Side-chain substitutions in a minibinder against a Clostridiaceae DUF3783 domain-containing protein

The target is a DUF3783 domain-containing protein from Clostridiaceae: MSRRSIIVFGFNDVEKSKLKAIANKYRSETIIIENNMMNLKMEEIVHGLKLNKSMIEGKKENLINEKVILFNDFKEEDLNKIIGDIRVCKDLNCILAVVTPTSINWTFEYLVYHLIEEREWFKNNNQ

The starting design is a 73-residue minibinder: QKRKKEPRPIVQSIDLLDALIEAGEDGMELFFEMFEALAEEIEDEELREEFRRLIEDFRELAEKMYKERKKRQ

Predicted structure:
């Protein structure tokens, strides 16, 4: 299967449908992250490994209350375009980031906490 | 004392990327000098090296996106 994908977390069903439609324009998969997948490594997520681990019924909800979209394996031209498409939809306002050769080895939750920390750092140092 | 928290505020966010590109070539270089200085503050060698790889990933992306956006202007 294609490795081009967007990895999305924190969206409702209407928003997910919009994201799937947008991703399809770029021949990209949409991978939905559920609360039970927070400890999966990004490499497992983007390669589809262990995505059938739906053994999380009754698991505690994580504390991340953010909407997140991660881009995987997009060329720069298409990355610019899909970001533009997403940003025209106000209800899709979220943390946007790319998966990199370094962050591919991180868990989803570690990556997201890093992104939240970056946002806070940027606010505090944007004087 | 070692810091247990991850002291790496710089990742691959699109918002930070936009800010870097808006700053232009000279501004981007200043940001990356700051990122390198932050890396030097990390005492743990493995964490420091990981942060440097993240900085390199981010620099490569920023340079490519900068060139792509210049072509559209």
């Amino acid at each position: 299967m294609s490795r081009r994908s967007i990895i999305v977390f924190g969206f409702n069903d209407v928003e997910k449908s919009k994201l799937k439609a947008i991703a399809n324009k770029y021949r990209s998969e949409t991978i939905i992250i559920e609360n039970n997948m927070m400890n999966l490594k990004m490499e497992e997520i983007v390669h589809g490994l262990k995505l059938n681990k739906s053994m999380i019924e009754g698991k505690k909800e994580n504390l991340i209350n953010e909407k997140v979209i991660l881009f995987n394996d997009f060329k720069e031209e298409d990355l610019n375009k899909i970001i533009g498409d997403i940003r025209v939809c106000k209800d899709l306002n979220c943390i946007l980031a790319v998966v990199t050769p370094t962050s591919i080895n991180w868990t989803f939750e570690y990556l997201v906490y890093h992104l939240i920390e970056e946002r806070e750092w940027f606010k505090n140092n944007n004087q | 004392q070692k810091r247990k928290k991850e002291p790496r505020p710089i990742v691959q966010s699109i918002d930070l990327l936009d800010a870097l590109i808006e700053a232009g070539e000279d501004g981007m270089e200043l940001f990356f000098e700051m990122f390198e200085a932050l890396a030097e503050e990390i005492e743990d060698e493995e964490l420091r090296e990981e942060f440097r790889r993240l900085i390199e990933d981010f620099r490569e992306l920023a340079e490519k996106m900068y060139k792509e956006r210049k072509k559209r202007q």

Every structure and outcome here comes from computational prediction, and none has been measured at the bench.

1. The predicted binding outcome for V11P, compared with the starting design, is a gain. Binder Val11, in the loop before helix 1, lies against target Trp106, His114 and Leu115 and makes a backbone hydrogen bond to Glu118. Proline only grazes Glu118, but its neighbours take over: binder Ile10 reaches His114, while binder Gln12 leaves target Val98 and Thr100 to pick up Trp106 and the Glu118 bond. Proline may stiffen the loop in a more favorable arrangement. This variant becomes the incumbent.

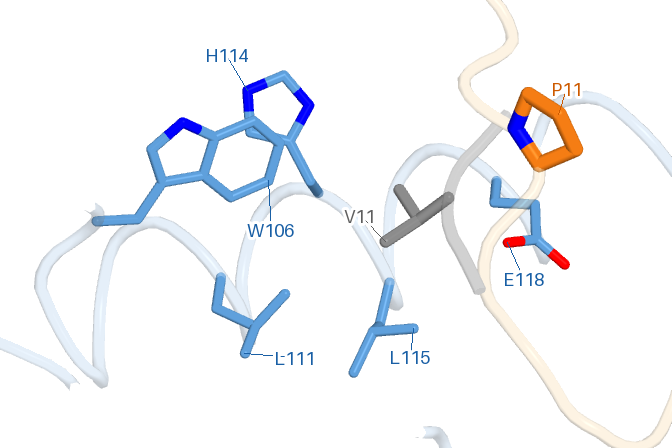
V11P beside target Trp106, Leu111, His114, Leu115 and Glu118, with the old side chain gray, the new one orange and target residues blue. Each close-up shows one of several predicted models, with close polar atoms joined by dashes; the description keeps to bonds found in a majority of the models.

2. Applied to the incumbent, P11K+I14Y is predicted to be highly detrimental to binding. Binder Ile14, on helix 1, nestles against target Ile83 and Leu96 and pairs its backbone with Leu96. The variant cannot be placed reliably, so its contacts are unknown. Tyrosine may be too bulky for that hydrophobic spot, or the loop may suffer without its proline. Neither substitution is kept.

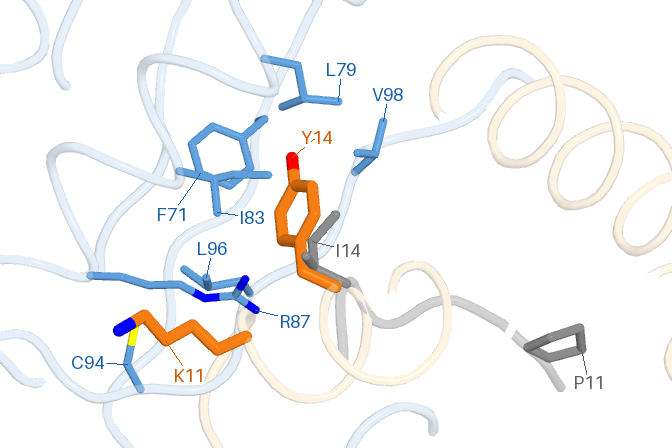
P11K+I14Y laid onto the earlier design's pose, near target Phe71, Leu79, Ile83, Arg87, Leu96 and Val98.

3. The P11I+L61R variant's predicted affinity sinks far below the incumbent's. Binder Leu61, on helix 3, rests on target Val98, and arginine would bring a charge into that nonpolar contact. With no trustworthy pose and the loop proline also gone, the blame cannot be assigned. The incumbent stays.

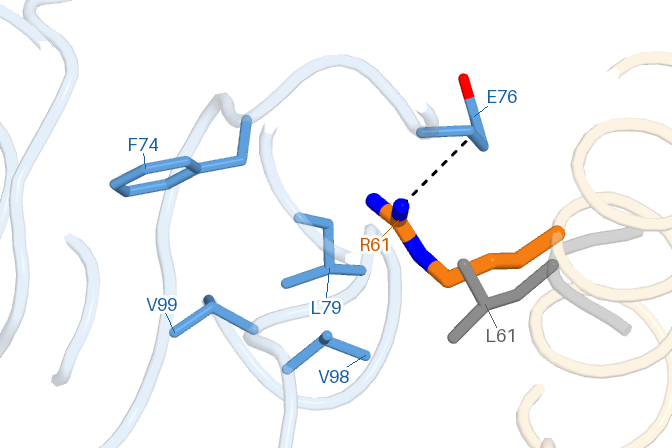
L61R with target Phe74, Glu76, Leu79, Val98 and Val99.

4. L16D+R53K makes modelled binding weaker. Binder Leu16, on helix 1, covers target Glu118 and Phe122. Aspartate still touches both, but puts a negative charge beside Glu118, and the binder loses contacts from Ile10 to target His114 and from Met34 to target Trp121. Binder residue 53 only brushes target Thr102 as either arginine or lysine, so repulsion at 16 is the likelier cause. The pair is dropped.

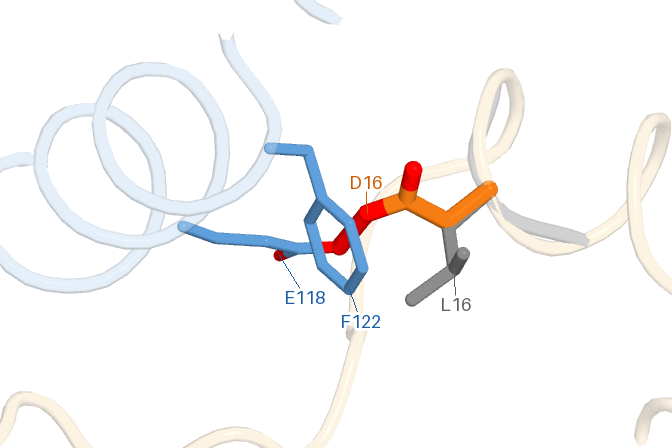
L16D beside target Glu118 and Phe122.

5. The computed affinity of the E68F variant, set against the incumbent, comes out about even. Binder Glu68, late in helix 3, touches target Glu76 and Glu77, with its charge close to the latter. Phenylalanine removes that like-charge pairing and lies against target Glu77 and Asn80. The swap looks sensible, yet brings no clear benefit, and Glu68 stays.

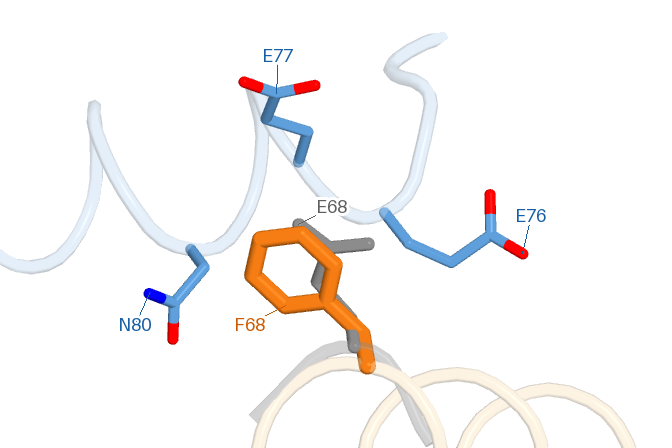
E68F near target Glu76, Glu77 and Asn80.

6. As a result of E6S, predicted affinity is neither clearly gained nor lost. Binder position 6 sits in the N-terminal loop and has no persistent target contact with either side chain, which fits its indifference to losing a charge. The incumbent is unchanged.

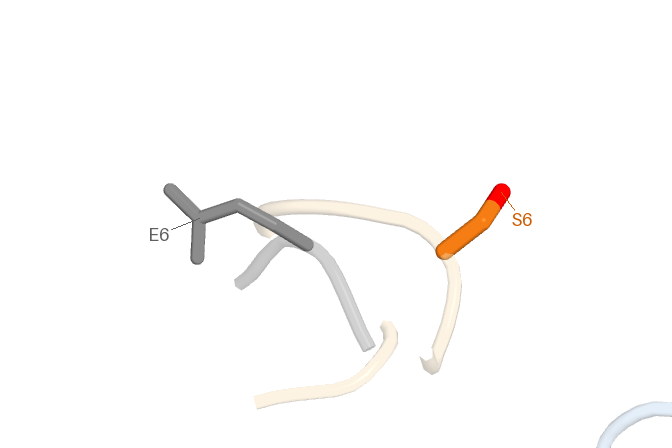
E6S, with the old binder laid onto the new pose and no target residue close enough to draw.

7. The predicted outcome for F35L+D57S, relative to the incumbent, is a large loss. Binder Phe35, on helix 2, leans on target Trp121, while binder Asp57, on helix 3, hydrogen bonds to target Thr100 and Thr102, including the latter's backbone. The variant has no dependable pose. Leucine gives up an aromatic face and serine probably cannot match the carboxylate's bonds, so either could be responsible. Both are discarded.

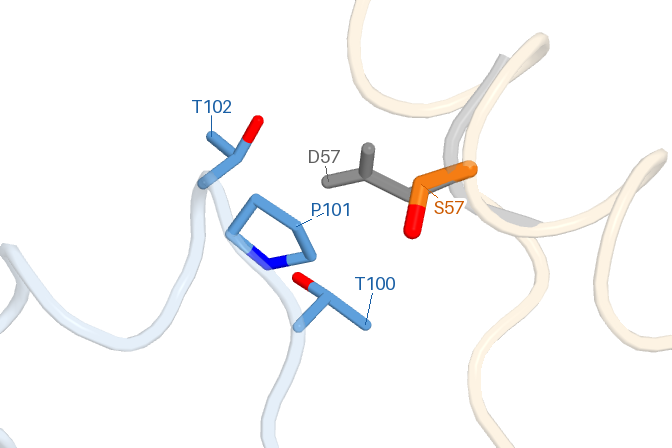
D57S beside target Thr100, Pro101 and Thr102.

8. I10P+M65Y is expected to be very damaging to binding. Binder Ile10 touches target Trp106 and His114, and the flexible binder Met65, on helix 3, fits among target Glu76, Leu79 and Asn80. Three consecutive prolines could distort the loop, and a rigid tyrosine ring may not fit where methionine does. Both ideas are guesses, since no convincing complex emerges. The incumbent stands.

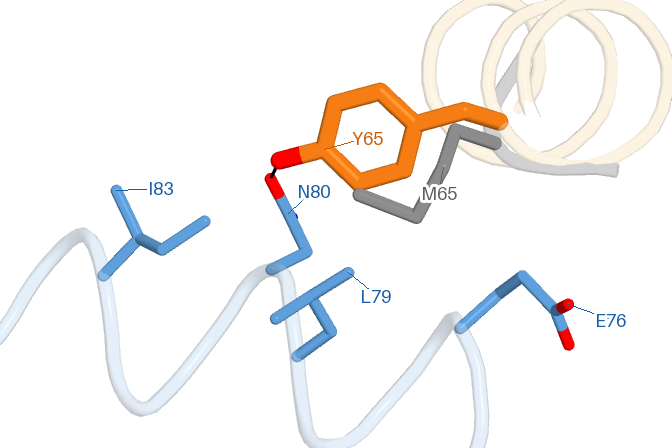
M65Y among target Glu76, Leu79, Asn80 and Ile83.

9. The P9S+P11L variant's modelled affinity falls far below the incumbent's. Binder Pro9 rests on target Trp121, whereas serine sits against target Glu117. Binder Leu11 makes a backbone hydrogen bond to target Glu118, and binder Gln12 gains bonds to target Val98 and Ser103. The extra hydrogen bonds apparently fail to repay the lost ring contact or loop rigidity. Both prolines stay.

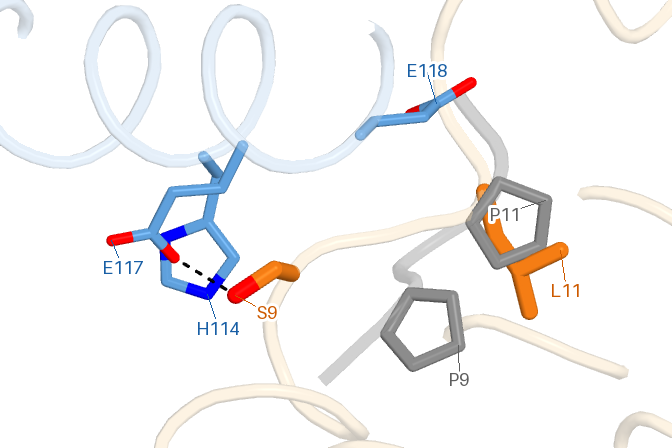
P9S+P11L near target His114, Glu117 and Glu118, with the old binder laid onto the new pose.

10. R3Y+I10K leaves predicted binding about the same. Binder Arg3 has no lasting contact, while tyrosine there reaches target Tyr113. Lysine at binder position 10 keeps target His114 but trades Trp106 for a hydrogen bond to Tyr110. Position 10 seems to tolerate a polar residue, although the two effects could be cancelling. Neither is adopted.

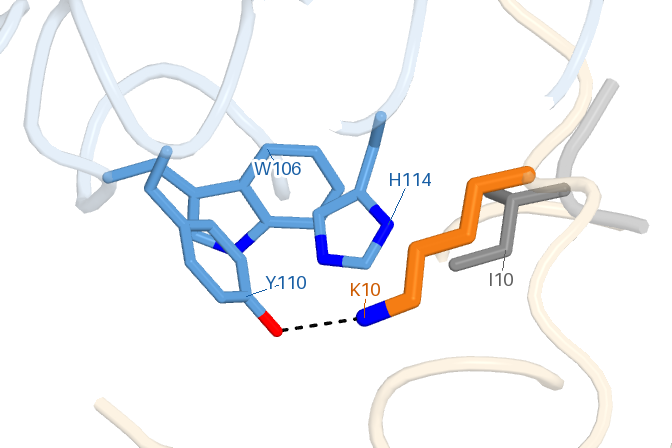
I10K with target Trp106, Tyr110 and His114.

11. The computed affinity of S13T+F51R, set against the incumbent, comes out ahead. Binder Ser13, just before helix 1, hydrogen bonds to target Glu118 through both backbone and side chain. Threonine keeps those bonds and, with its extra methyl, adds packing against target Leu115 and Glu118. Binder Pro9 also reaches Glu118. Binder residue 51, on helix 3, has no stable target contact before or after, but could act indirectly, so the credit belongs to the pair. Both enter the incumbent.

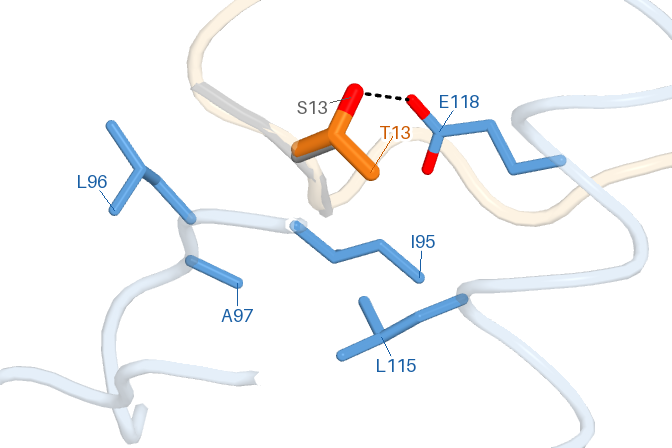
S13T among target Ile95, Leu96, Ala97, Leu115 and Glu118.

12. As a result of Q12N, predicted affinity is lost. Binder Gln12 spans target Trp106 and Leu115. Asparagine, one methylene shorter, keeps Leu115 and the backbone bond to target Glu118 but misses Trp106, as binder Ile10 now does too. Poorer coverage of that tryptophan plausibly explains the drop. Gln12 is retained.

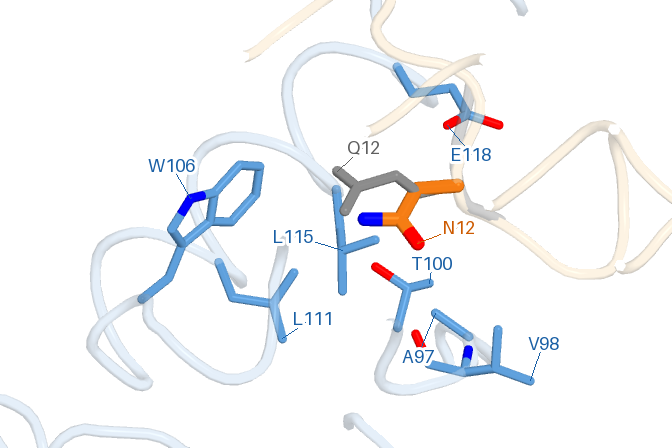
Q12N near target Val98, Thr100, Trp106, Leu115 and Glu118.

13. The modelled outcome for Q12F, against the incumbent, is a loss. The backbone bond to target Glu118 survives, but the ring engages neither Trp106 nor Leu115. Binder Pro9 and Leu16 also lose Glu118, and binder Ile10 loses Trp106. Together with step 12, this suggests that the site suits glutamine's length and flexibility better than a shorter or bulkier side chain. The incumbent stays.

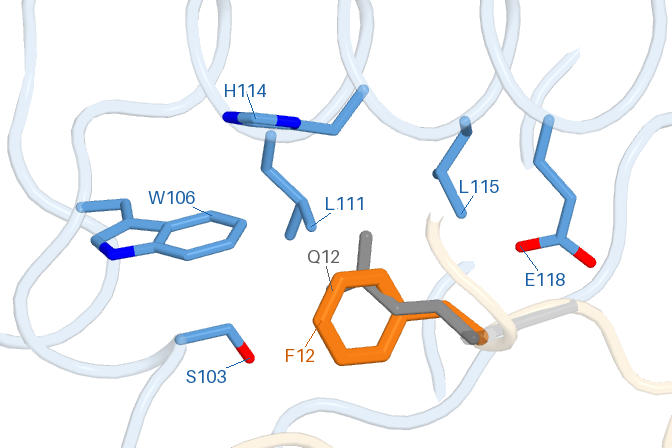
Q12F with target Ser103, Trp106, Leu111, His114, Leu115 and Glu118.

14. Applied to this binder, D15S is predicted to be detrimental. Binder Asp15, on helix 1, forms a salt bridge with target Arg87, which the short, neutral serine scarcely reaches. The charge pair appears to matter even though binder Asp18 also pairs with that arginine in the starting design. Asp15 is kept.

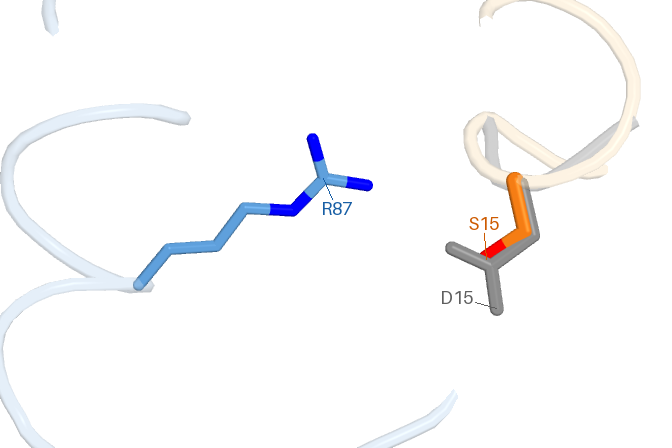
D15S beside target Arg87.

15. The D57V variant's expected affinity sinks far below the incumbent's. Valine still touches target Pro101, but its side chain cannot make aspartate's hydrogen bonds to target Thr100 and Thr102. Binder Arg53 loses contact with Thr102 as well. This lone substitution points to the polar network as an anchor, and suggests that D57S may have contributed in step 7. Asp57 remains.

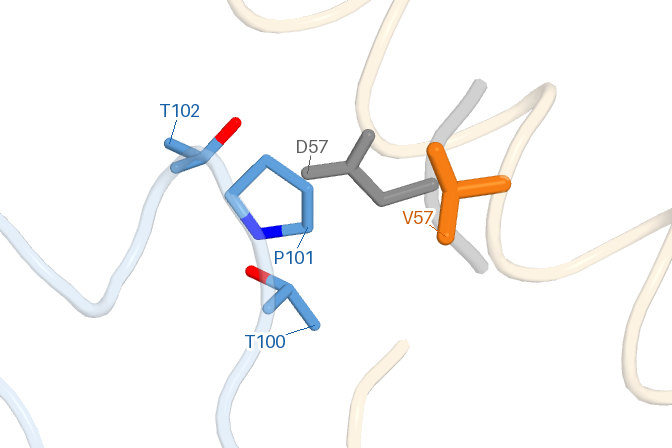
D57V against target Thr100, Pro101 and Thr102.

16. E50D makes computed binding weaker. Binder Glu50, on helix 3, both hydrogen bonds to target Trp106 and lies against it. Aspartate preserves the charge and bond but loses the packing, while binder Ile10 slips off Trp106 and binder Pro9 off target Glu118. Side-chain length seems to count here, and Glu50 stays.

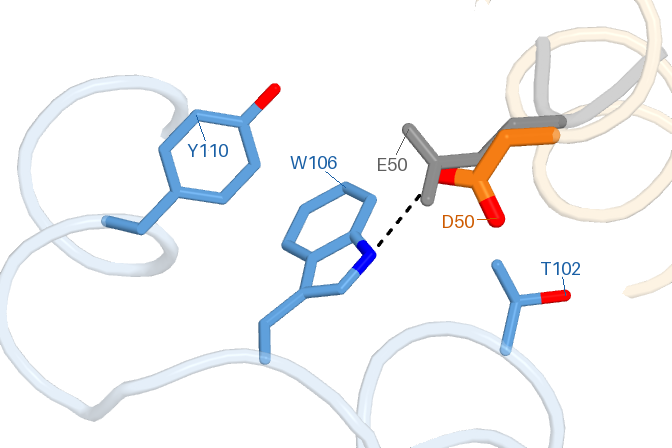
E50D near target Thr102, Trp106 and Tyr110.

17. The predicted affinity of I10S+E68F comes out ahead of the incumbent's. Serine at binder position 10 gives up target Trp106, but stays against His114 and adds a hydrogen bond to its backbone. Binder Phe68 lies across target Glu76, Glu77 and Asn80 without glutamate's like charge, while binder Pro9 loses target Glu118. E68F alone is neutral in step 5, which hints that serine matters, though the background differs. Both are carried forward.

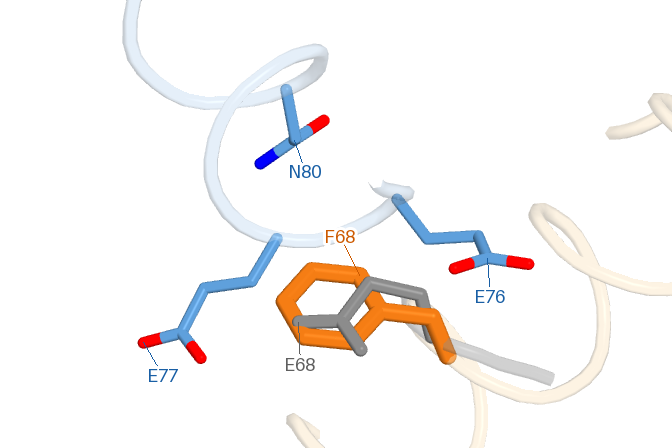
E68F alongside target Glu76, Glu77 and Asn80.

18. As a result of L16E+R72Y, much of the predicted affinity is lost. The variant has no reliable placement. Binder Arg72, near the C-terminus, only skims target Asn80, whereas binder Leu16 sits on target Glu118 and Phe122. As in step 4, an acid beside Glu118 is the natural suspect, though neither step tests it alone. The incumbent holds.

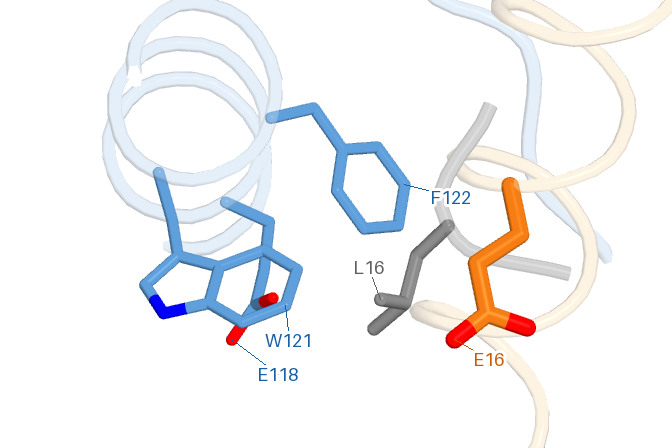
L16E near target Glu118, Trp121 and Phe122.

19. The predicted outcome for T13S+F68E, compared with the incumbent, is a wash. Both restore starting residues. Binder Ser13 keeps the hydrogen bonds to target Glu118 without threonine's packing, and binder Glu68 gives up target Asn80 and again brings its charge near target Glu77. This suggests that F51R and I10S contribute to the earlier gains, although neither is tested alone and the contacts do not explain a benefit from Arg51. The incumbent keeps Thr13 and Phe68.

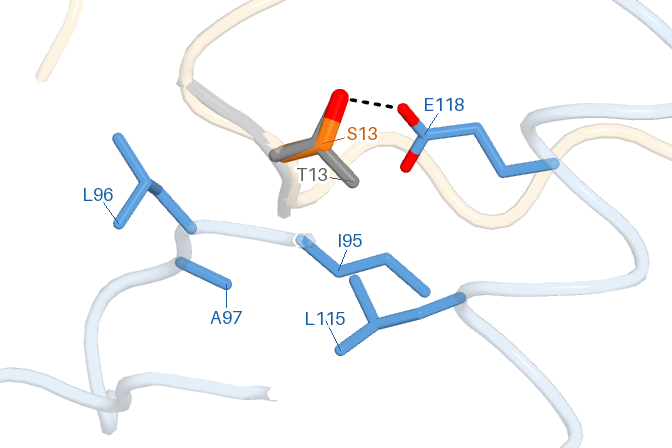
T13S among target Ile95, Leu96, Ala97, Leu115 and Glu118.

The best design overall comes from step 17, carries I10S+V11P+S13T+F51R+E68F, and is predicted to bind far better than the start: QKRKKEPRPSPQTIDLLDALIEAGEDGMELFFEMFEALAEEIEDEELREERRRLIEDFRELAEKMYKFRKKRQ

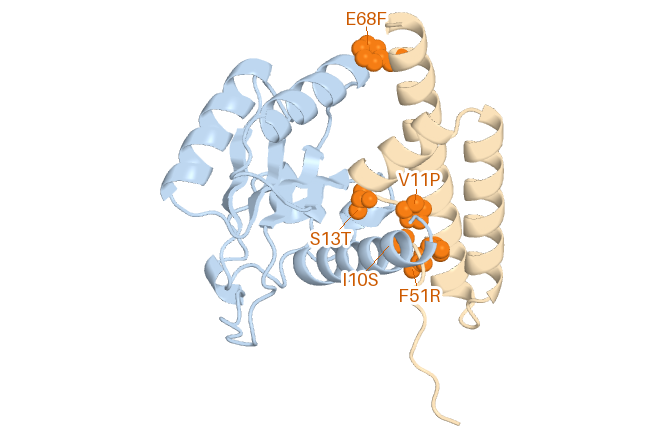
The whole final complex, with the target pale blue, the binder pale orange and side chains that differ from the start as orange spheres.

The predictions favor a binder whose loop fits closely along target His114, Leu115 and Glu118. That means proline at binder position 11, probably proline at 9, glutamine at 12 to reach target Trp106, and serine or threonine at 13 to bond with Glu118. Position 10 can be polar, with serine in the best design.

On the binder's helices, the best-supported preferences are three acids: Asp57 for target Thr100 and Thr102, Asp15 for target Arg87, and the longer Glu50 for target Trp106. The models also favor keeping the binder's hydrophobic Ile14, Leu16, Phe35, Leu61 and Met65, although that evidence comes only from paired substitutions. Binder positions 6 and 68 look permissive.

The changes to avoid, by these predictions, are replacing the binder's Pro11, shortening or enlarging Gln12, removing the carboxylates at 15 or 57, shortening Glu50, and probably placing an acid at 16 beside target Glu118.